User: The target is a bacterial Coenzyme Q-binding protein COQ10 START domain-containing protein.

Target sequence: MSAFTAATTITAEPAQVYNFVADLAAWPAVVDHFVADYRLARANPVGRGAAARFQVRSPVGKPYVELDVYSAERPRELLLRIRYGRVGRNRAVCELRFVAESTGVTRVELLLETYPATRFDRLRDALCSLWLRRRVAAALERLRMVFEEPPAEPLRRATVAGLEPDKGPRFGAHAGADPALGTRWAGERLRARGARAASATVPRSQRVDG

Starting minibinder: DEDFERALRDFRRAARRLARALGMPPEEAVRRLLDGELDGQPPEVERIMVLVEILADQVTDLLQERERRQ

Predicted complex (target, then binder):
């Protein structure tokens, strides 16, 4: 397990900041400095079960990452599940808190905890941790700029097909979203079957005495 | 298989945390969570719930990988 925190302060009401971050379609402008091929995994970009898939352009590769909203407590808290690494074997949890610091001022606090599946994955996480922390801190700074130094043109939104093609910001041109890519339906079915198998195997063999 | 055993220990630790938060045995807490019976929990419990779910998924994946190699 590896963890870090990041924070920023934004001159906006907590509900406004929360509404932006809880909308997964709005994320490209905030994360495109280290994320590519960002697309929604479900058409509804807001609320429990909203999901996105993207590549992280890390120093040691470009793995795909899947992210979904586990719970959304508007306007205070957002809990995200993350799968990454080879065949999605690594897990992470991201907690976002939106704390009213004063009238019209919100502190955004981010906690990321990673659970690499293997020793090699743990080593890769350790080697990339400072890099990732800097990328995430930069993402929070971009979030601040959305409210405090808003761009002149509208921000591009993500869809299940990729970025909208019109009036694009300086994101990379994602001309083709894979229309068949990333249906969470199949992945969710596999995870549900796997979770039942793990539950049946693990808790009963662990201990009733302890 | 040290990777599987580590994942299993992490899962068991999270399950015990959930059990303490809910006041029930770990096996029952996990069963109710995975069956969707724990709606409406406070945020601090939801943080433990998400951890148990992701670690259960991870253990499941590693177990399936292990069985496929045999």
């Amino acid at each position: 397990m590896s963890a870090f925190t990041a924070a920023t302060t934004i001159t906006a009401e907590p509900a406004q900041v929360y509404n932006f971050v809880a909308d997964l379609a709005a994320w490209p402008a905030v994360v495109d400095h280290f994320v590519a091929d960002y697309r929604l995994a479900r058409a509804n970009p807001v609320g429990r079960g909203a999901a996105a898939r993207f590549q992280v352009r890390s120093p040691v590769g470009k793995p795909y990452v899947e992210l979904d909203v586990y719970s959304a407590e508007r306007p205070r808290e957002l809990l995200l599940r993350i799968r990454y690494g080879r065949v999605g074997r690594n897990r992470a949890v991201c907690e976002l808190r939106f704390v009213a610091e004063s009238t019209g001022v919100t502190r955004v606090e981010l906690l990321l905890e990673t659970y690499p599946a293997t020793r090699f994955d743990r080593l890769r996480d350790a080697l990339c941790s400072l890099w990732l922390r800097r990328r995430v801190a930069a993402a929070l700074e971009r979030l601040r700029m959305v409210f405090e130094e808003p761009p002149a043109e509208p921000l591009r939104r993500a869809t299940v097909a990729g970025l909208e093609p019109d009036k694009g910001p300086r994101f990379g041109a994602h001309a083709g979203a894979d229309p068949a890519l990333g249906t969470r339906w199949a992945g969710e079915r596999l995870r549900a079957r796997g979770a039942r198998a793990a539950s049946a195997t693990v808790p009963r063999s662990q201990r009733v005495d302890g | 298989d040290e990777d599987f055993e580590r994942a299993l220990r992490d899962f068991r630790r999270a399950a015990r945390r959930l059990a303490r938060a809910l006041g029930m045995p770990p096996e029952e807490a996990v069963r109710r969570l995975l069956d969707g019976e724990l709606d409406g929990q406070p945020p601090e419990v939801e943080r433990i719930m998400v951890l148990v779910e992701i670690l259960a998924d991870q253990v499941t994946d590693l177990l399936q990988e292990r069985e496929r190699r045999q």

Expert: All structures and mutation effects discussed here are inferred from computer predictions, not measured.

User: What do D3→E and L63→K do to the binder?

Expert: The variant ranks lower than the start, which remains the running best. In the binder's first helix, D3 rests against target T118 and hydrogen-bonds to the backbone of R119. The longer glutamate keeps the T118 contact but loses that bond, and the binder shifts. Position 63 makes no consistent contact with either side chain, so the lost bond is a plausible cause, though the mutations are not separated.

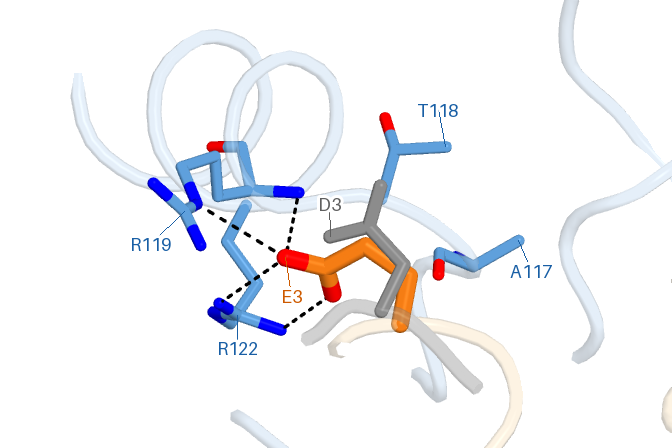
D3→E near target T118, R119 and R122, with the old side chain gray, the new one orange and target residues blue. Only one of the repeated predictions is pictured each time, with dashes for its possible hydrogen bonds; only those that persist from model to model count as bonds in the text.

User: What about E2→R, R17→A, E44→A and Q58→E?

Expert: Predicted affinity decreases sharply, and the binder has no reliable placement. Of these positions, only Q58, in the third helix, is well engaged: it hydrogen-bonds to the backbone of target R89 and Y115 and lies against R91 and A117. Glutamate has a similar shape but brings a charge that may be costly so close to the backbone.

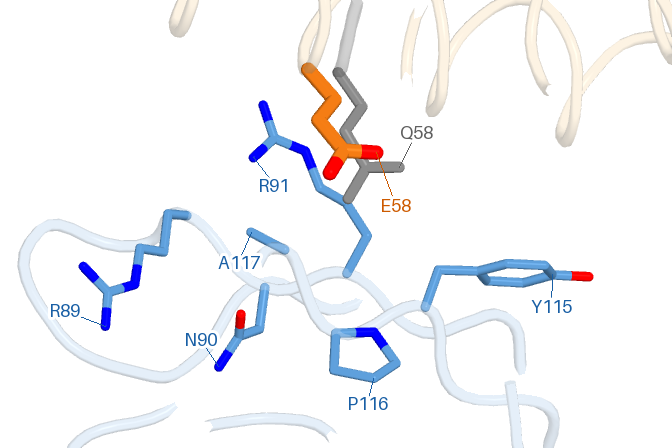
Q58→E beside target R89, R91, Y115 and A117.

User: And E2→H, D3→E, E53→D and Q64→I?

Expert: This is a much poorer predicted binder, again without a dependable pose. Binder E53 hydrogen-bonds to target Y70 and forms a salt bridge with R81. Aspartate keeps the charge but may be too short to reach them. D3→E could contribute too.

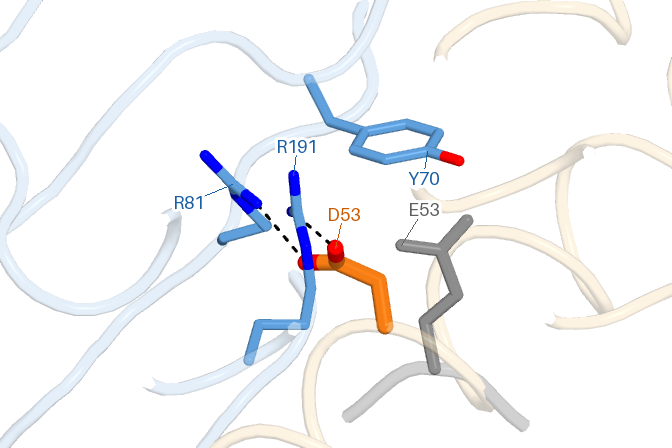
E53→D with target Y70, R81 and R191.

User: How do R12→S and A56→Y fare?

Expert: The ranking is essentially unchanged, and neither is kept. Binder R12 only grazes target S205, so serine gives up little. Position 56 finds no lasting partner, even with a large aromatic ring.

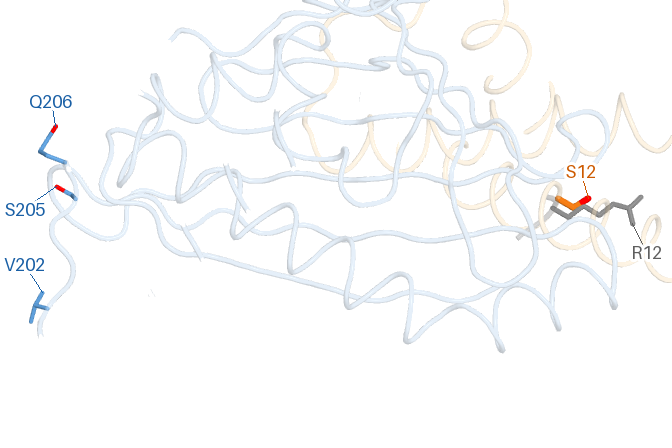
R12→S near target V202, S205 and Q206.

User: What if D3→E is paired with R47→E?

Expert: The pair is predicted to destabilize the complex greatly, leaving no trustworthy binding mode. Binder R47 lies against target L79 and forms a salt bridge with E95. Reversing its charge would set acid against acid. The milder loss with D3→E in the first variant points toward R47→E, without isolating it.

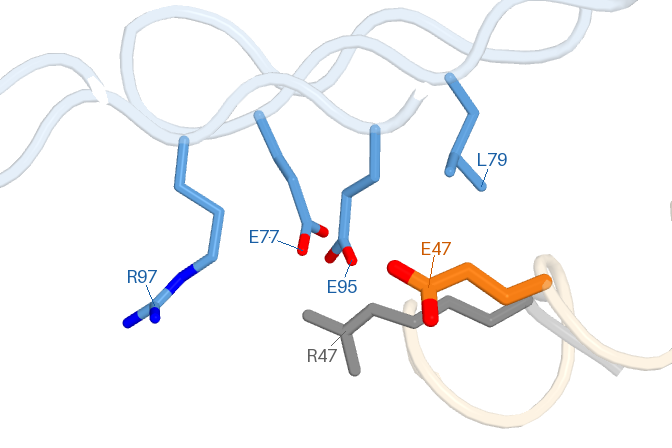
R47→E near target E77, L79, E95 and R97, with the variant laid onto the earlier design's pose.

User: What happens with L33→I, R47→Y, L51→Y and D61→L?

Expert: The variant ranks far lower, and its position on the target is uncertain. Binder L33 only skims target Y70, but the others are more involved. The mutations remove the charges pairing R47 with target E95 and D61 with target R91, and add bulk where L51 meets target Y115. Crowding or lost charge pairing could be responsible.

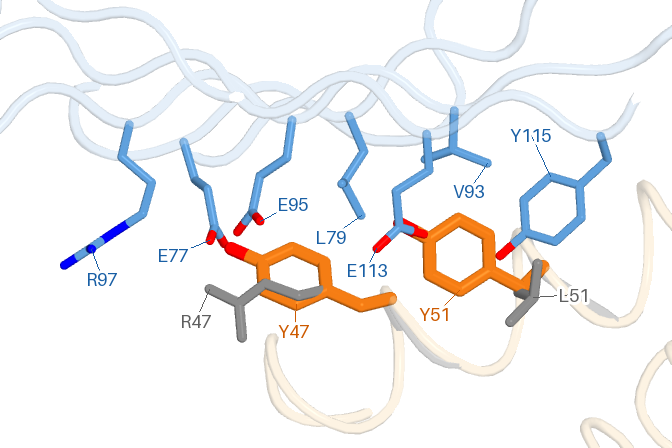
R47→Y and L51→Y near target L79, V93, E95 and Y115, with the variant laid onto the earlier design's pose.

User: How about E2→R, L34→I, I54→Q and Q58→E?

Expert: These are expected to reduce affinity severely, and no convincing complex emerges. Binder I54 nestles among target R81, R91, A92 and V93, where small nonpolar residues and arginine stems suit a hydrophobic side chain. A polar glutamine probably fits less well. However, E2→R and Q58→E also appeared in an earlier large loss, so I54→Q need not be the cause.

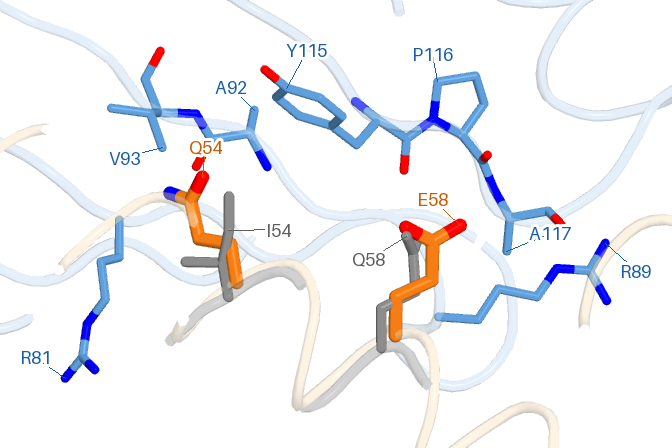
Q58→E and I54→Q among target R81, R89, A92, V93 and Y115, with the variant laid onto the earlier design's pose.

User: What about R6→K, R16→H, L34→H and L62→I?

Expert: Predicted affinity decreases. Lysine at binder position 6 still sits against the like-charged target R122, position 16 stays unengaged, and position 62 still just brushes A117. The binder moves and position 34 loses a faint contact with target A195, but these small differences do not clearly explain the drop.

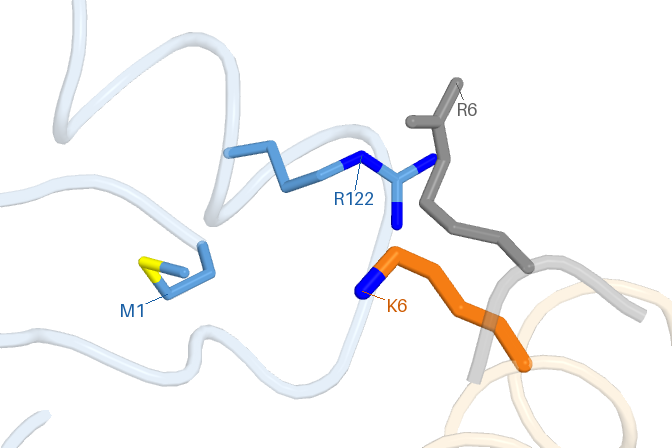
R6→K near target M1 and R122.

User: And F11→Y, E27→D, M49→A and Q58→E?

Expert: The result is a far poorer predicted binder that cannot be placed reliably. Binder F11, E27 and M49 make little or no target contact in the starting complex. Q58→E has now accompanied a large loss with differing companions, which strengthens the suspicion that a negative charge is unwelcome there.

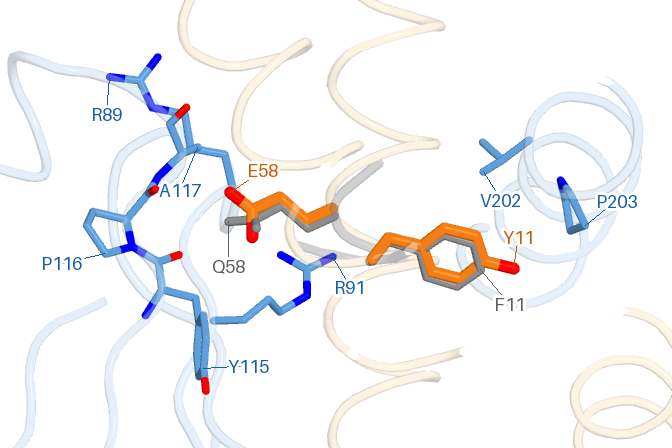
Q58→E and F11→Y with target R89, R91, Y115 and V202, with the variant laid onto the earlier design's pose.

User: What comes of L34→G, R47→Y, L62→F and E65→K?

Expert: Predicted affinity holds about level, so the start is still the running best. In a shifted pose, binder Y47 gives up the salt bridge but lies along target V93, E95 and L111 and hydrogen-bonds to E113. Binder F62 sits more fully against target A117, and D3 gains a salt bridge with R122, while G34 and K65 offer little. Tyrosine can evidently be tolerated at 47, so the earlier loss involving it probably depended on its companions.

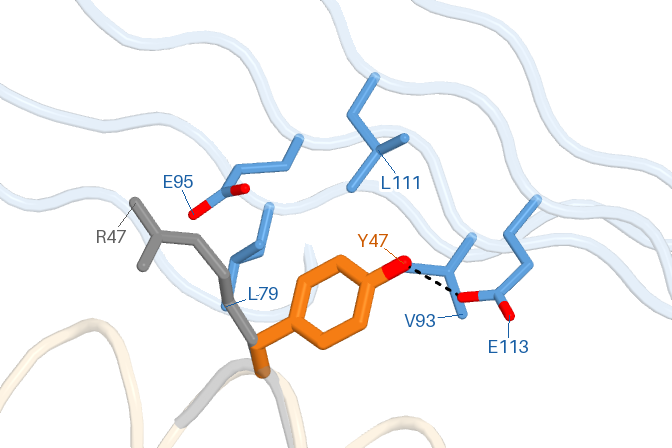
R47→Y among target L79, V93, E95, L111 and E113, with the old binder laid onto the new pose.

User: What do L8→Q and Q58→M do?

Expert: The variant ranks about the same and is not adopted. Binder M58 loses the backbone hydrogen bonds but fits against target R91, Y115 and A117. The binder shifts, with position 8 leaving target V202 and I54 leaving V93. The bonds at 58 thus seem replaceable by nonpolar contact, suggesting that glutamate's problem is its charge.

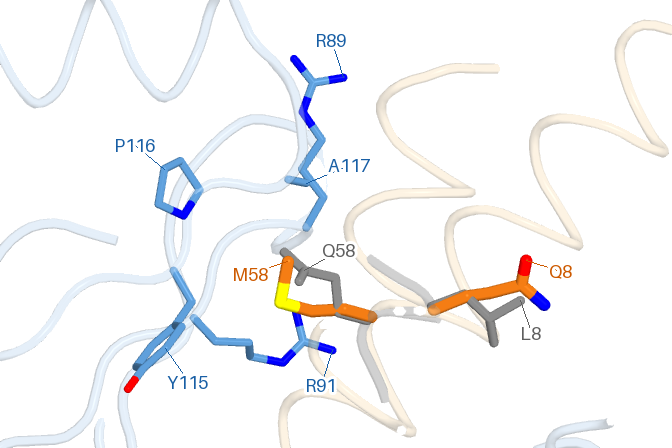
Q58→M and L8→Q, shown with target R89, R91, Y115 and A117 and the old binder laid onto the new pose.

User: How does E46→Q with L62→F compare?

Expert: It ranks higher and becomes the running best. Binder E46 hydrogen-bonds to target S71 but sits close to the acidic E73. Glutamine bonds to both, apparently turning a repulsion into a favorable contact. Binder F62 settles against target A117, while Q58 loses its contact with that residue. L62→F also appeared in a variant with no net gain, which hints at E46→Q, but either could contribute.

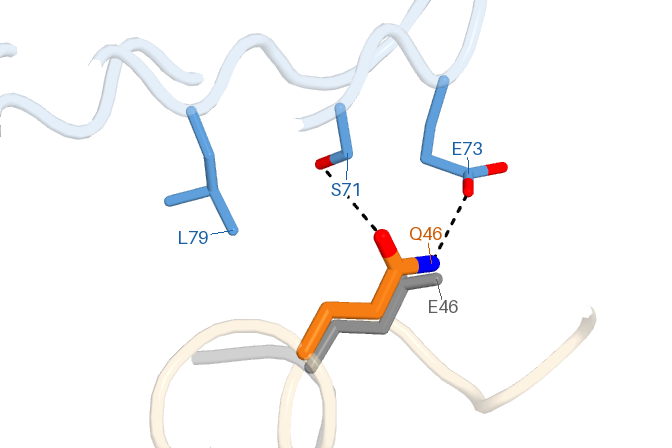
E46→Q beside target S71, E73 and L79.

User: On that design, what about L33→V, I48→Y, V50→A and Q64→E?

Expert: Predicted affinity increases, and all four carry forward into the running best. Binder E64 forms a salt bridge with target R193, where glutamine had no regular partner. The smaller A50 keeps target Y70 and R81 but releases V93, V33 lightly touches R191, and Y48 stays unengaged.

The binder also repositions, bringing its D10, F11 and L34 against target Y115, T201 and G194, respectively, while its R47 loses salt bridges to E77 and E95. The new charge pair and broader contact may explain the gain, but no single mutation can be credited.

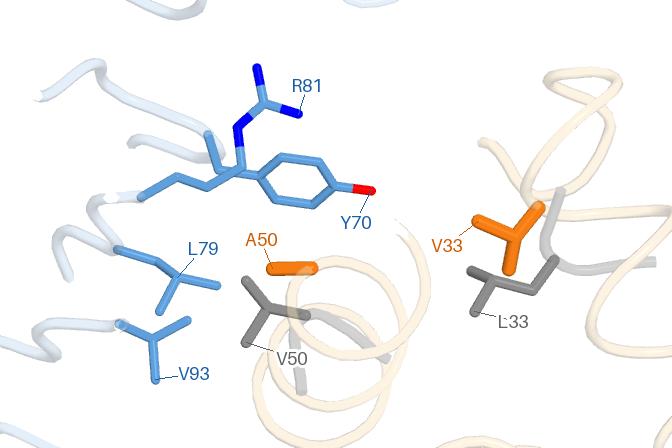
V50→A and L33→V with target Y70, L79, R81 and V93.

User: What about L8→M and R47→Q?

Expert: They are predicted to destabilize the complex substantially, so the running best stands. Binder R47 now forms a salt bridge with target E113, whereas glutamine only skims L79, E95, L111 and E113. Position 8 grazes target A200 either way, and new contacts from binder A50, I54 and D57 do not compensate. Glutamine probably supplies neither arginine's charge nor tyrosine's broad contact surface.

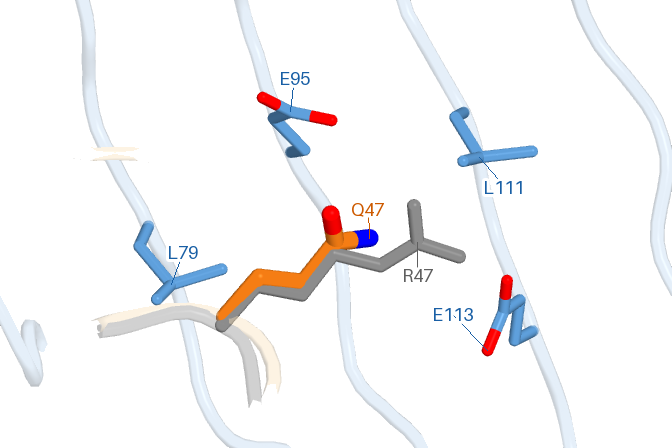
R47→Q near target L79, E95, L111 and E113.

User: And G36→V with T60→I?

Expert: This variant is a poorer predicted binder and is not kept. Binder T60 lies against target R193 and hydrogen-bonds to its backbone. Isoleucine has no hydroxyl and loses both interactions, a likely cost. In a binder loop, V36 loses glycine's slight contact with target R191 and may restrict the backbone. Elsewhere, binder E27 and D57 lose contact with target V202 and L190, and Q58 trades R91 for A117.

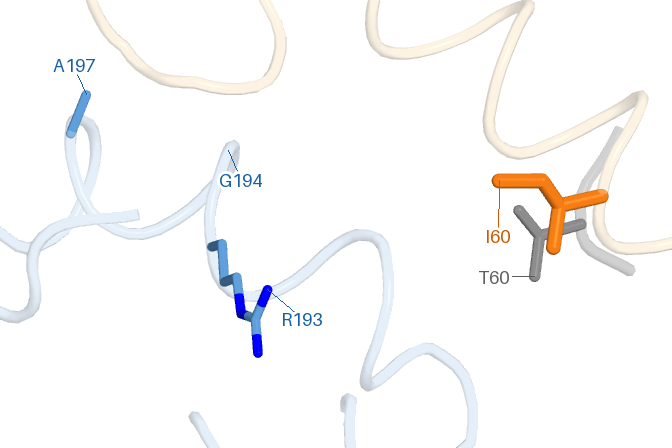
T60→I beside target R193, G194 and A197.

User: Which design is best overall, and what does this target want?

Expert: The best carries L33→V, E46→Q, I48→Y, V50→A, L62→F and Q64→E. It ranks far higher than the start, and its interface is predicted with confidence.

Final sequence: DEDFERALRDFRRAARRLARALGMPPEEAVRRVLDGELDGQPPEVQRYMALVEILADQVTDFLEERERRQ

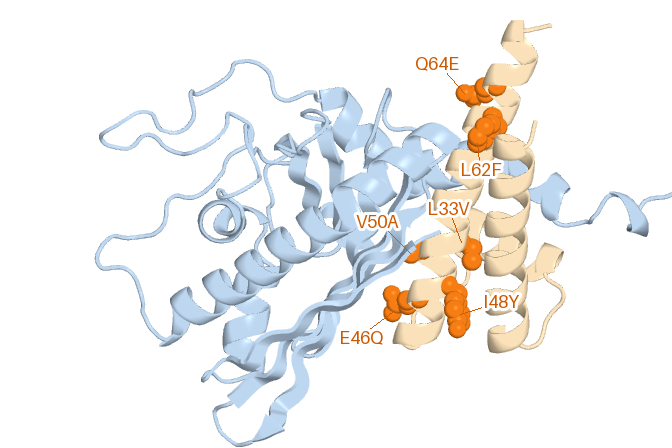
The whole final complex, with the target pale blue, the binder pale orange and side chains that differ from the start as orange spheres.

The predictions favor an interface carried by the binder's third helix, supported by first-helix contacts such as D3 with target T118, R119 and R122. They favor nonpolar binder residues A50, L51, I54 and L55 against the target strands around Y70, R81, V93 and Y115, with F62 against A117. Acidic binder residues E53, D57, D61, E64 and E67 complement target R81, R91, R191, R193 and R196.

Acids are not favored everywhere. Binder position 46 suits a neutral amide beside target E73, and 47 suits arginine near E113, with tyrosine tolerated in the earlier setting. Position 58 accepts glutamine or methionine, and 60 suits threonine's hydroxyl.

Since every variant combines mutations, the cautions are inferences. The predictions favor avoiding glutamate at binder positions 3, 47 and 58, glutamine at 47 and 54, a shorter acid at 53, and nonpolar replacements at 60 and 61.